# Tuning a nanobody against the edge of a response regulator

An exposed β-strand flanked by helices sets a binder a mixed chemical problem. Backbone groups need hydrogen-bond partners at the right angles, nonpolar side chains need a surface that fits them, and charged ones are costly to pull away from water. The site here, on a response regulator from Caulobacteraceae (possibly just one domain of the protein), presented all three at once.

Target sequence: MDLCIDPQDYRPEMLQPATEGSLLQVLLVEDDDADAYLISEVLMRDPRVGVIRRARDGVEALEMIDEGRAPPHLAIIDLHMPRKNGFSLLLELSVRPISGCALAVLTSSVADADAIRSKLRGANYYLTKPVAMASLAVALSDLITDVIS

Starting nanobody (VHH): QVQLQESGGGLVQAGGSLRLSCAASGRTSSISIMGWFRKAPGKEREFVAAIRWSGGSTYYADSVKGRFAFSRDNAKNTVYLQMNSLKPEDTAVYYCVAVGNYYTPSFSEELFDYWGQGTQVTVSS

Modelled complex:
Amino acid sequence: MDLCIDPQDYRPEMLQPATEGSLLQVLLVEDDDADAYLISEVLMRDPRVGVIRRARDGVEALEMIDEGRAPPHLAIIDLHMPRKNGFSLLLELSVRPISGCALAVLTSSVADADAIRSKLRGANYYLTKPVAMASLAVALSDLITDVIS
Amino acid sequence: QVQLQESGGGLVQAGGSLRLSCAASGRTSSISIMGWFRKAPGKEREFVAAIRWSGGSTYYADSVKGRFAFSRDNAKNTVYLQMNSLKPEDTAVYYCVAVGNYYTPSFSEELFDYWGQGTQVTVSS
Repeated sequence: MDLCIDPQDYRPEMLQPATEGSLLQVLLVEDDDADAYLISEVLMRDPRVGVIRRARDGVEALEMIDEGRAPPHLAIIDLHMPRKNGFSLLLELSVRPISGCALAVLTSSVADADAIRSKLRGANYYLTKPVAMASLAVALSDLITDVIS
Repeated sequence: QVQLQESGGGLVQAGGSLRLSCAASGRTSSISIMGWFRKAPGKEREFVAAIRWSGGSTYYADSVKGRFAFSRDNAKNTVYLQMNSLKPEDTAVYYCVAVGNYYTPSFSEELFDYWGQGTQVTVSS
């Protein structure tokens, strides 16, 4: 274990699963640089988030997961990407040893069919991209709260 | 696997009230949404109400807003649907429903993994 607990963050009664004793490791799978920037900015402002890595598509995301020593705690996945889209990525993740990684779709699609398909392929959350930055911050904060609980 | 058991249905006069209960058992820690659908004769099943387990937000179909109130007892994995000002068009079989391990803004019936057997509510004029 290479994690050092900051003494200022120590809470003895809070010796909990990794999400309480360590900062959240996030994989953001997003091909749009503007969206990736906005999402990353919101996440970096949350004190519960430690590391954000970005993959530009499903292929890059799988490479990062396959090469890593441990899966991220949270993967935020856009559905519509070149090369390997979010649905294909979800399917590939379903056969990998990524237990402990929450899968959240964050997409512009409001179609019920996309929410249903994402669920069938193992997603834990289906979130639509809000138009306002404040709404994005609330949505991502609520997501993180649910993931660590 | 989650099992859902409804109770509290029955016959009531128009303008009256009933309280439906739904107890969840099995792997209840996986429940993310609980709710109610209803099926009237000759009609498709329709969404009535739901509660998100995280945060406790409640949602209602337009036809029941202001008359029905959803609540839960976290300690007993039980939800309640208080139905007030009942109308003959509320007559239906009411199904308790739940979604496991999935947060979604949609309450399409295809998203609900678990369904109770249903309880009959009959509102006479």

Nothing here was measured: the structures were predicted, and each mutation's effect was inferred from how the prediction rated the interface. Residues are numbered sequentially along each chain, without an antibody numbering scheme.

In the starting model, the nanobody engaged the target through its CDR3 loop. Binder residues Y102, Y103 and P105 lay along the target's strand region, N124 to L127, while S106, S108, E110, L111 and D113 faced a target helix carrying D112, I116 and K119. Each round mutated the best design so far.

## Round 1: L111W

Putting tryptophan in place of CDR3's L111 was computed to be unfavorable. The leucine had rested against the target's I116 and K119, whereas the variant could not be placed on the target with confidence. The indole ring may have been too bulky for that spot on the helix, and leucine stayed.

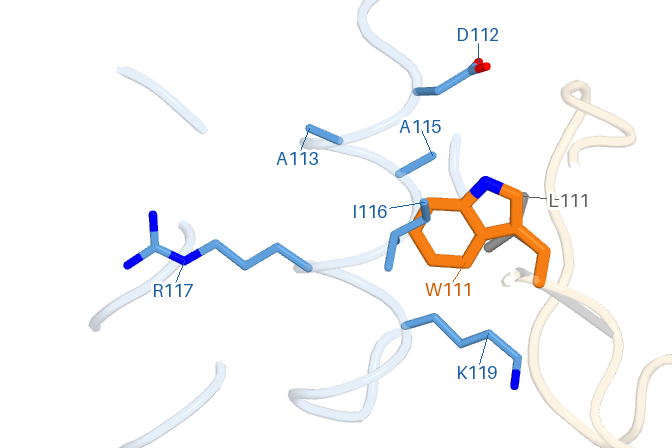
L111W laid onto the earlier design's pose, with the old side chain in gray, the new one in orange and target residues, including I116 and K119, in blue. Throughout, dashed lines are the polar contacts of just the one model drawn; the text counts only contacts that most of the models share.

## Round 2: S54T and L111D

S54T in CDR2, paired with L111D in CDR3, scored below the starting design. The binder's S54 had only grazed the target's D146, while L111 had covered part of the helix. No reliable pose emerged for the variant. A carboxylate beside the target's nonpolar I116 is a plausible cause, although the two mutations were not separated. Neither was kept.

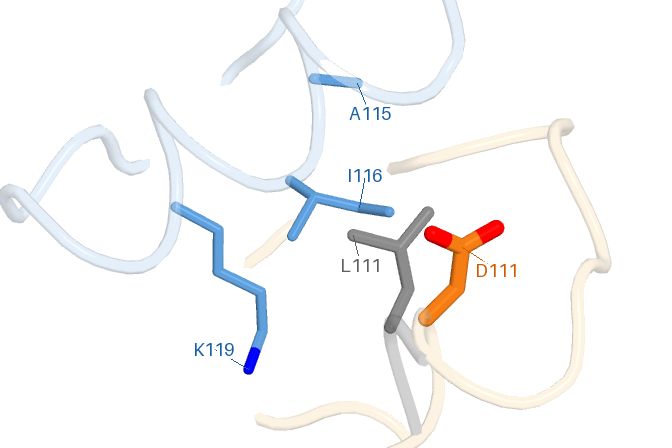
L111D laid onto the earlier pose, beside the target's A115, I116 and K119.

## Round 3: Y102K

With Y102K in CDR3, the modelled interface deteriorated. The tyrosine had spanned helix and strand, hydrogen bonding to the backbone of the target's A115 and K119 and lying against K119 and the stretch from A123 to Y126. Lysine left the binding geometry uncertain, probably because a flexible, charged chain is a poor substitute for a flat ring.

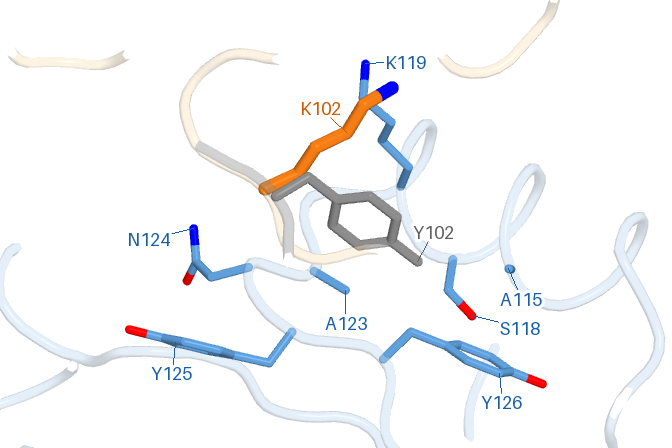
Y102K superimposed on the earlier pose, among target residues including A115, K119 and Y126.

## Round 4: S108D

The CDR3 mutation S108D came out about level with the starting design. Serine had touched the target's D112. Aspartate kept that contact and also reached the target's I116, but it brought two negative charges close together. The added contact and the repulsion may have cancelled, and serine was retained.

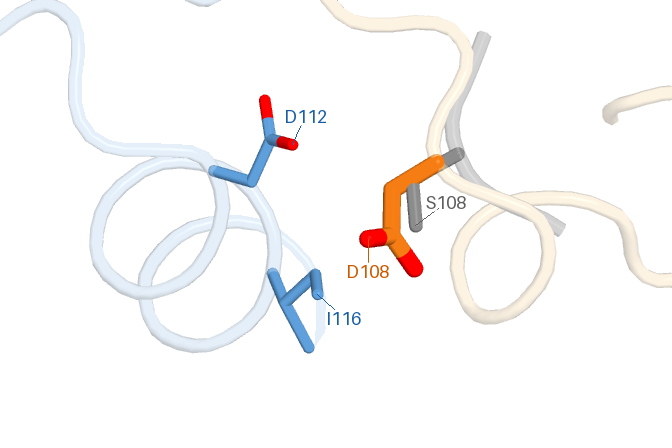
S108D beside the target's D112 and I116.

## Round 5: L111N

L111N came out behind in the prediction. Leucine's contacts with the target's I116 and K119 gave way to a model with no dependable placement. Asparagine is close to leucine in size but polar, so bulk alone could not explain the results at this CDR3 position. Taken with tryptophan and aspartate, it suggested a preference for a medium-sized, nonpolar side chain.

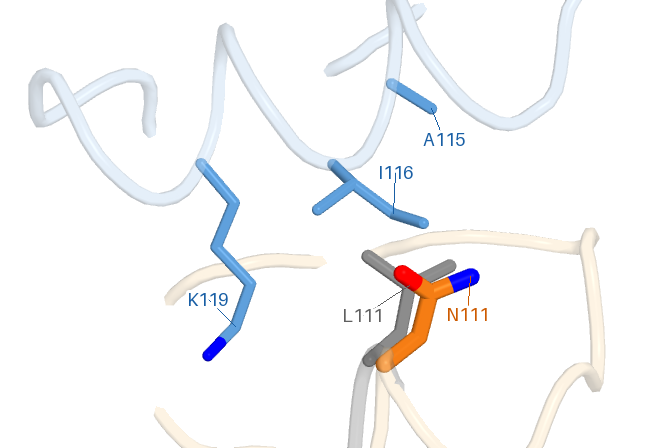
L111N laid onto the earlier pose, with the target's A115, I116 and K119.

## Round 6: Y103L

The CDR3 variant Y103L scored below the starting design. Tyrosine had paired its backbone with that of the target's N124 and Y126, and had also lain against Y125 and L127. Leucine has the same backbone groups, yet the prediction did not settle on a pose. A broad aromatic side chain may have helped to hold that pairing in place.

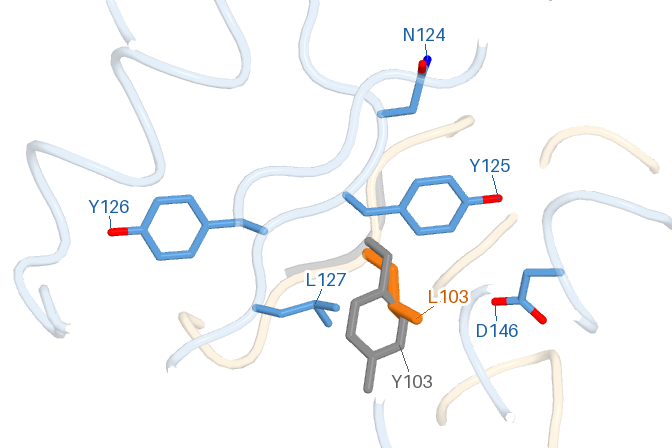
Y103L alongside the target's N124 to L127 and D146.

## Round 7: Y102A

Trimming the CDR3 tyrosine to a methyl group with Y102A was computed to be unfavorable. The ring had reached from the target's K119 across to Y126, and without it the complex was poorly defined. Since alanine adds neither charge nor bulk, loss of the ring was the simplest explanation common to this result and Y102K.

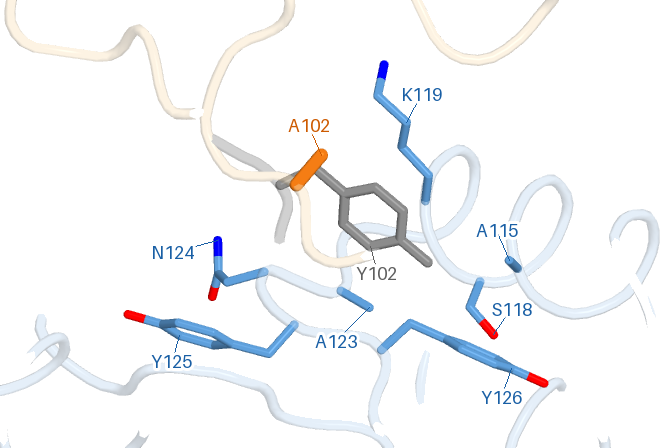
Y102A overlaid on the earlier pose, near target residues including A115, K119 and A123 to Y126.

## Round 8: S108G

The modelled interface deteriorated with S108G. The binder's serine had made only a modest contact with the target's D112, which hardly explains why the variant lacked a convincing pose. Aspartate had been tolerated here, so one possibility is that glycine made CDR3 too flexible.

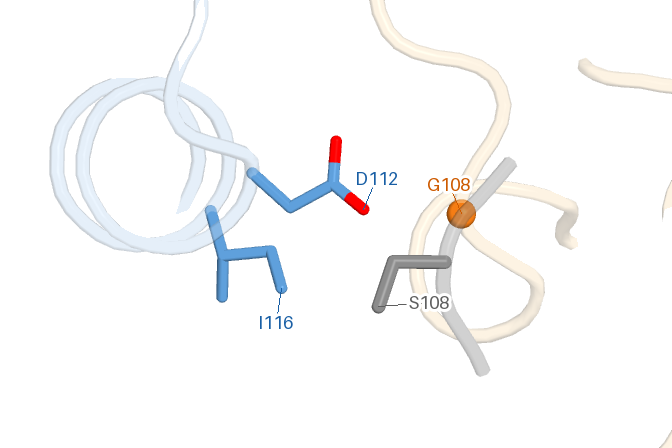
S108G next to the target's D112 and I116.

## Round 9: D113N

D113N, late in CDR3, came out behind the starting design, which remained the best so far. The aspartate had formed a salt bridge with the target's K119, and the variant could not be positioned reliably. Asparagine keeps nearly the same shape while dropping the charge, which pointed to the charge as the useful feature.

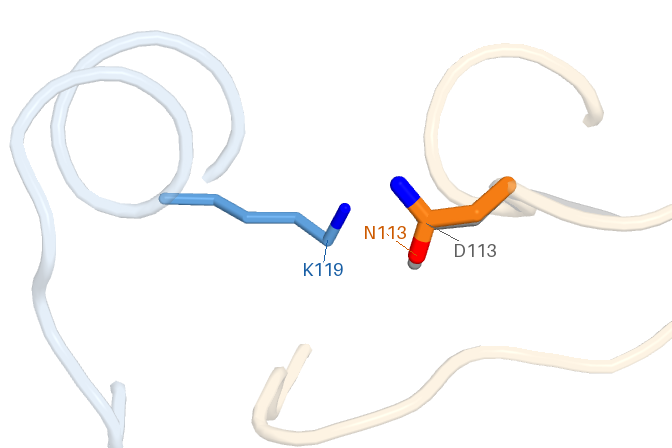
D113N laid onto the earlier pose, with the target's K119.

## Round 10: Y102F and Y103W

Changing two neighboring CDR3 tyrosines, with Y102F and Y103W, improved the modelled interface. Lacking a hydroxyl, F102 gave up the hydrogen bonds to the target's A115 and K119. It also lost touch with Y125, but still sat against K119, A123, N124 and Y126. The binder's W103 preserved the backbone pairing with the target's N124 and Y126 and the contact with Y125, though not the one with L127.

Contacts shifted elsewhere too. The binder's R52 gained a salt bridge to the target's D146, and its N101 and T104 gained hydrogen bonds to the target's N124 and Y126 respectively, while its P105 eased away from Y126. The new rings may have seated the loop better along the strand, but neither could be credited alone. Both were carried forward.

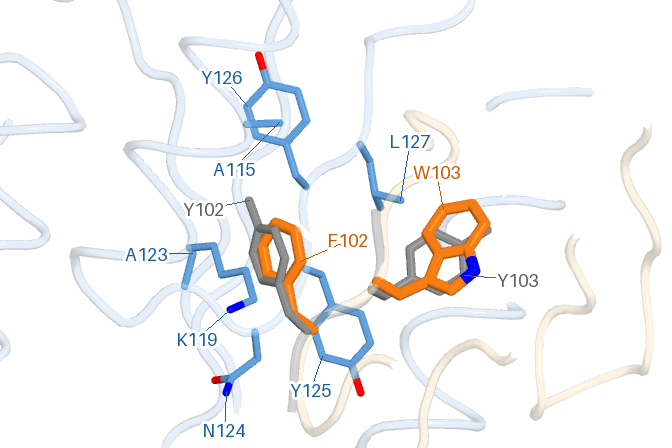
Y102F and Y103W with the target's A115, K119 and A123 to L127.

## Round 11: V99I and F102L

Together, the CDR3 mutations V99I and F102L scored far below the new best design. The binder's V99 had merely brushed the target's K119, whereas F102 had nestled between K119 and the strand. The variant had no trustworthy pose. Losing the ring would fit the earlier results at position 102, though the larger isoleucine may have contributed.

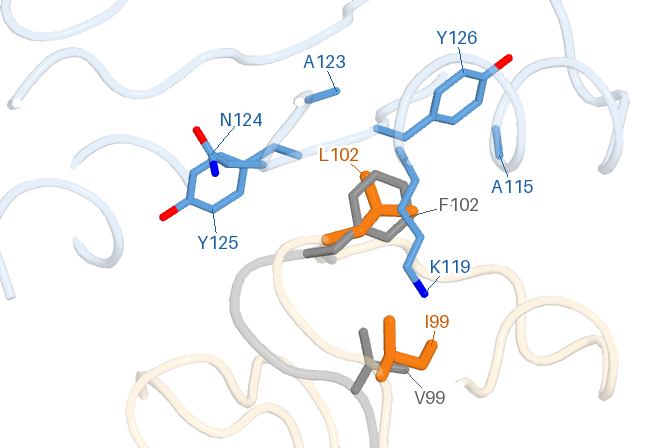
F102L and V99I near the target's A115, K119 and A123 to Y126.

## Round 12: N101Y

N101Y in CDR3 was computed to be strongly unfavorable. The asparagine had made a backbone hydrogen bond to the target's N124, and with tyrosine the nanobody's placement became uncertain. A backbone bond does not require a particular side chain, so the large ring may instead have crowded the interface or distorted the loop.

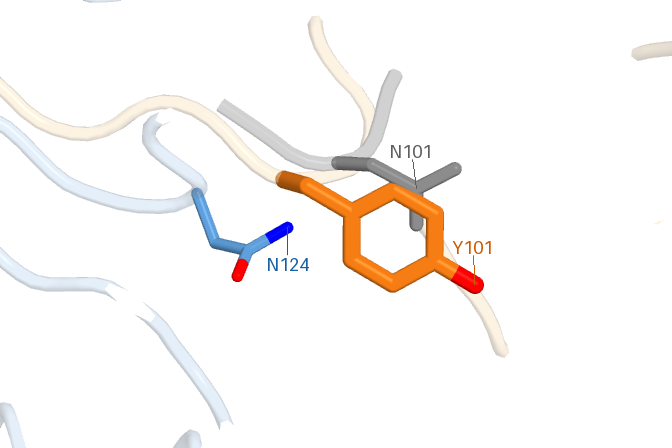
N101Y beside the target's N124.

## Round 13: N101S

N101S, a smaller replacement at the same position, came out behind in the prediction. Serine kept the backbone hydrogen bond to the target's N124, so the contacts did not explain the decline. With both a larger and a smaller residue faring worse, asparagine may have suited the local loop shape, and it stayed.

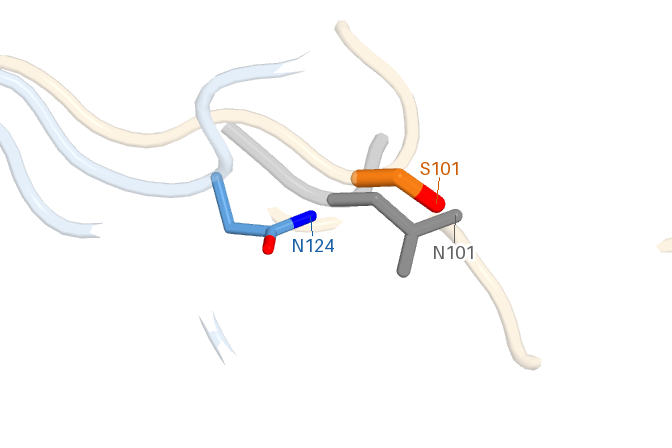
N101S with the target's N124.

## Round 14: G100R

G100R in CDR3 came out ahead of the best design so far. Neither glycine nor arginine made a consistent contact with the target in these models. Nearby, the binder's F102 picked up the target's Y125, while its L111 lost contact with the target's I116. The cause was unclear, although replacing a flexible glycine could have restricted the loop's shape. R100 was carried forward with F102 and W103.

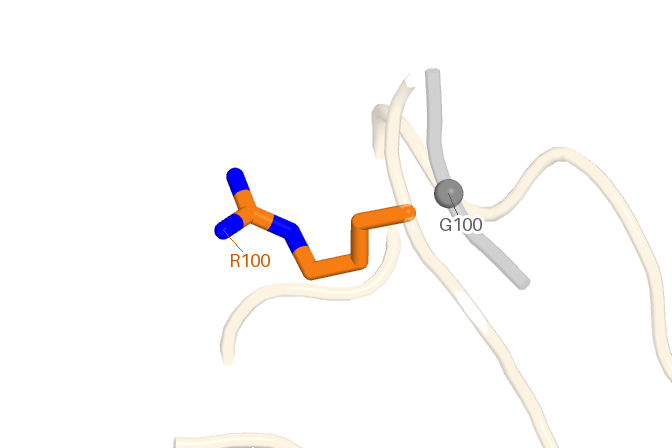
G100R, with no target residue close enough to be drawn.

## Round 15: R52F and P105W

Combining R52F in CDR2 with P105W in CDR3 made the modelled interface deteriorate sharply. Arginine had supplied the salt bridge to the target's D146, and proline had lightly touched the target's Y126. The prediction found no secure arrangement for the double mutant. Removing the charge pair or swapping a rigid proline for a bulky ring could each have been responsible, and both mutations were dropped.

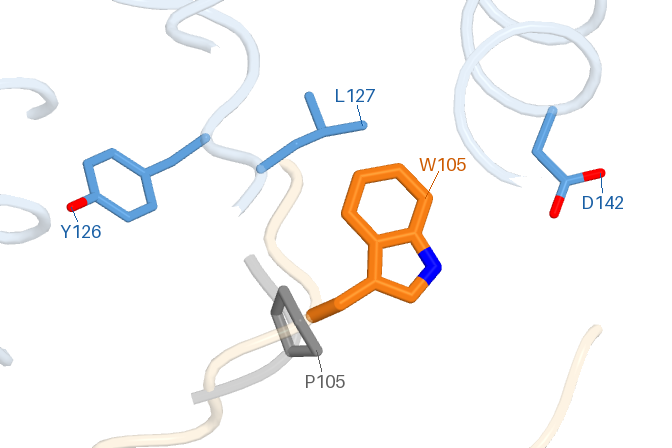
P105W near the target's Y126, L127 and D142.

## Round 16: S54N

S54N in CDR2 left the prediction essentially unchanged. By this stage the binder's S54 was hydrogen bonded to the target's D146. Asparagine kept the bond and pressed more closely against that residue, with no evident benefit. Either polar side chain seemed able to do the job, and serine remained.

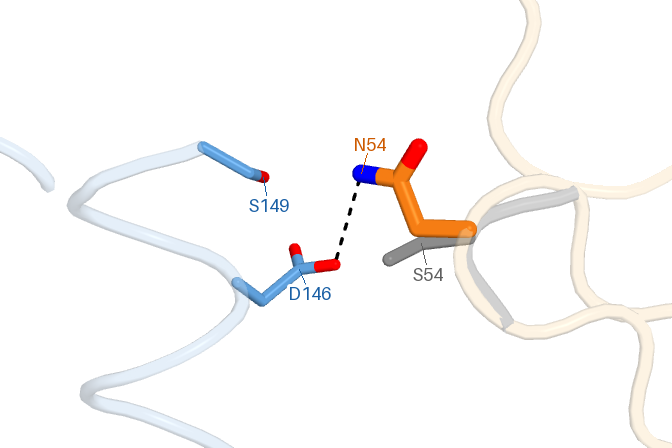
S54N beside the target's D146 and S149.

## Round 17: S106I

The CDR3 mutation S106I scored far above the best design so far. Serine had hydrogen bonded to the target's D112. Isoleucine gave up that bond and fitted against the target's V110, D112 and Y126. The binder's L111 also gained contacts with the target's A115 and I116, while its V99 and F102 lost theirs with the target's K119 and Y125 respectively.

A hydrogen bond at a protein surface often contributes little because water can replace it. Covering the nonpolar faces of the target's V110 and Y126 was probably worth more, and I106 was carried forward.

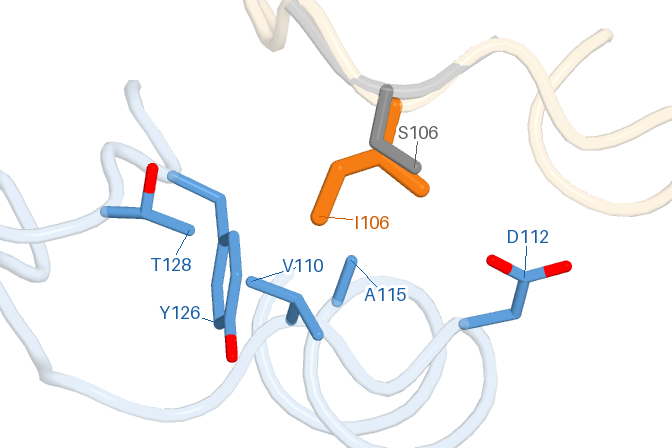
S106I with the old binder laid onto the new pose, among target residues including V110, D112 and Y126.

## Round 18: R100F and Y114F

R100F and Y114F, both in CDR3, scored about the same as the best design so far. In that design, R100 now formed a salt bridge with the target's D9, and the binder's Y114 hydrogen bonded to the target's Q8. Neither phenylalanine held a lasting contact, though the binder's V99 returned to the target's K119. Those polar contacts may have added little, or their loss may have been offset. The pair was not adopted.

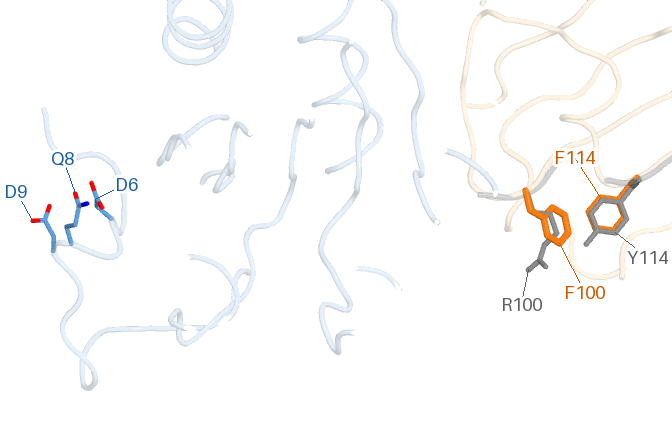
R100F and Y114F near the target's D6, Q8 and D9.

## The resulting design

The best design overall came from round 17. It carried G100R, Y102F, Y103W and S106I, all in CDR3, and came out far ahead of the starting nanobody, with a confidently predicted interface.

Final sequence: QVQLQESGGGLVQAGGSLRLSCAASGRTSSISIMGWFRKAPGKEREFVAAIRWSGGSTYYADSVKGRFAFSRDNAKNTVYLQMNSLKPEDTAVYYCVAVRNFWTPIFSEELFDYWGQGTQVTVSS

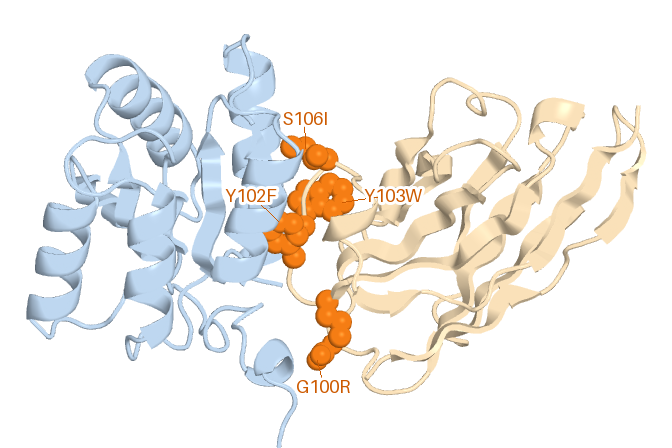
The whole final complex, with the target in pale blue, the binder in pale orange and the side chains that differ from the start as orange spheres.

## What this target wants from a binder

The predictions favored a CDR3 that paired its backbone with the target's N124 and Y126 and covered the nonpolar surface on either side. That meant aromatic rings at binder positions 102 and 103, with phenylalanine and tryptophan the best pair tried. Isoleucine at 106, against the target's V110 and Y126, gave the largest computed gain, and leucine at 111 suited the helix around the target's I116.

Around that core, the models favored an acidic binder residue at 113, opposite the target's K119, and asparagine at 101. The binder's R52 and a small polar residue at 54 complemented the target's D146, although R52 was never changed alone. Arginine did better than glycine at binder position 100, but its salt bridge appeared dispensable.

The changes to avoid, by these predictions, were nonaromatic residues at 102 or 103, polar or oversized ones at 111, tyrosine or serine at 101, glycine at 108, loss of the charge at 113, and the combination of R52F with P105W.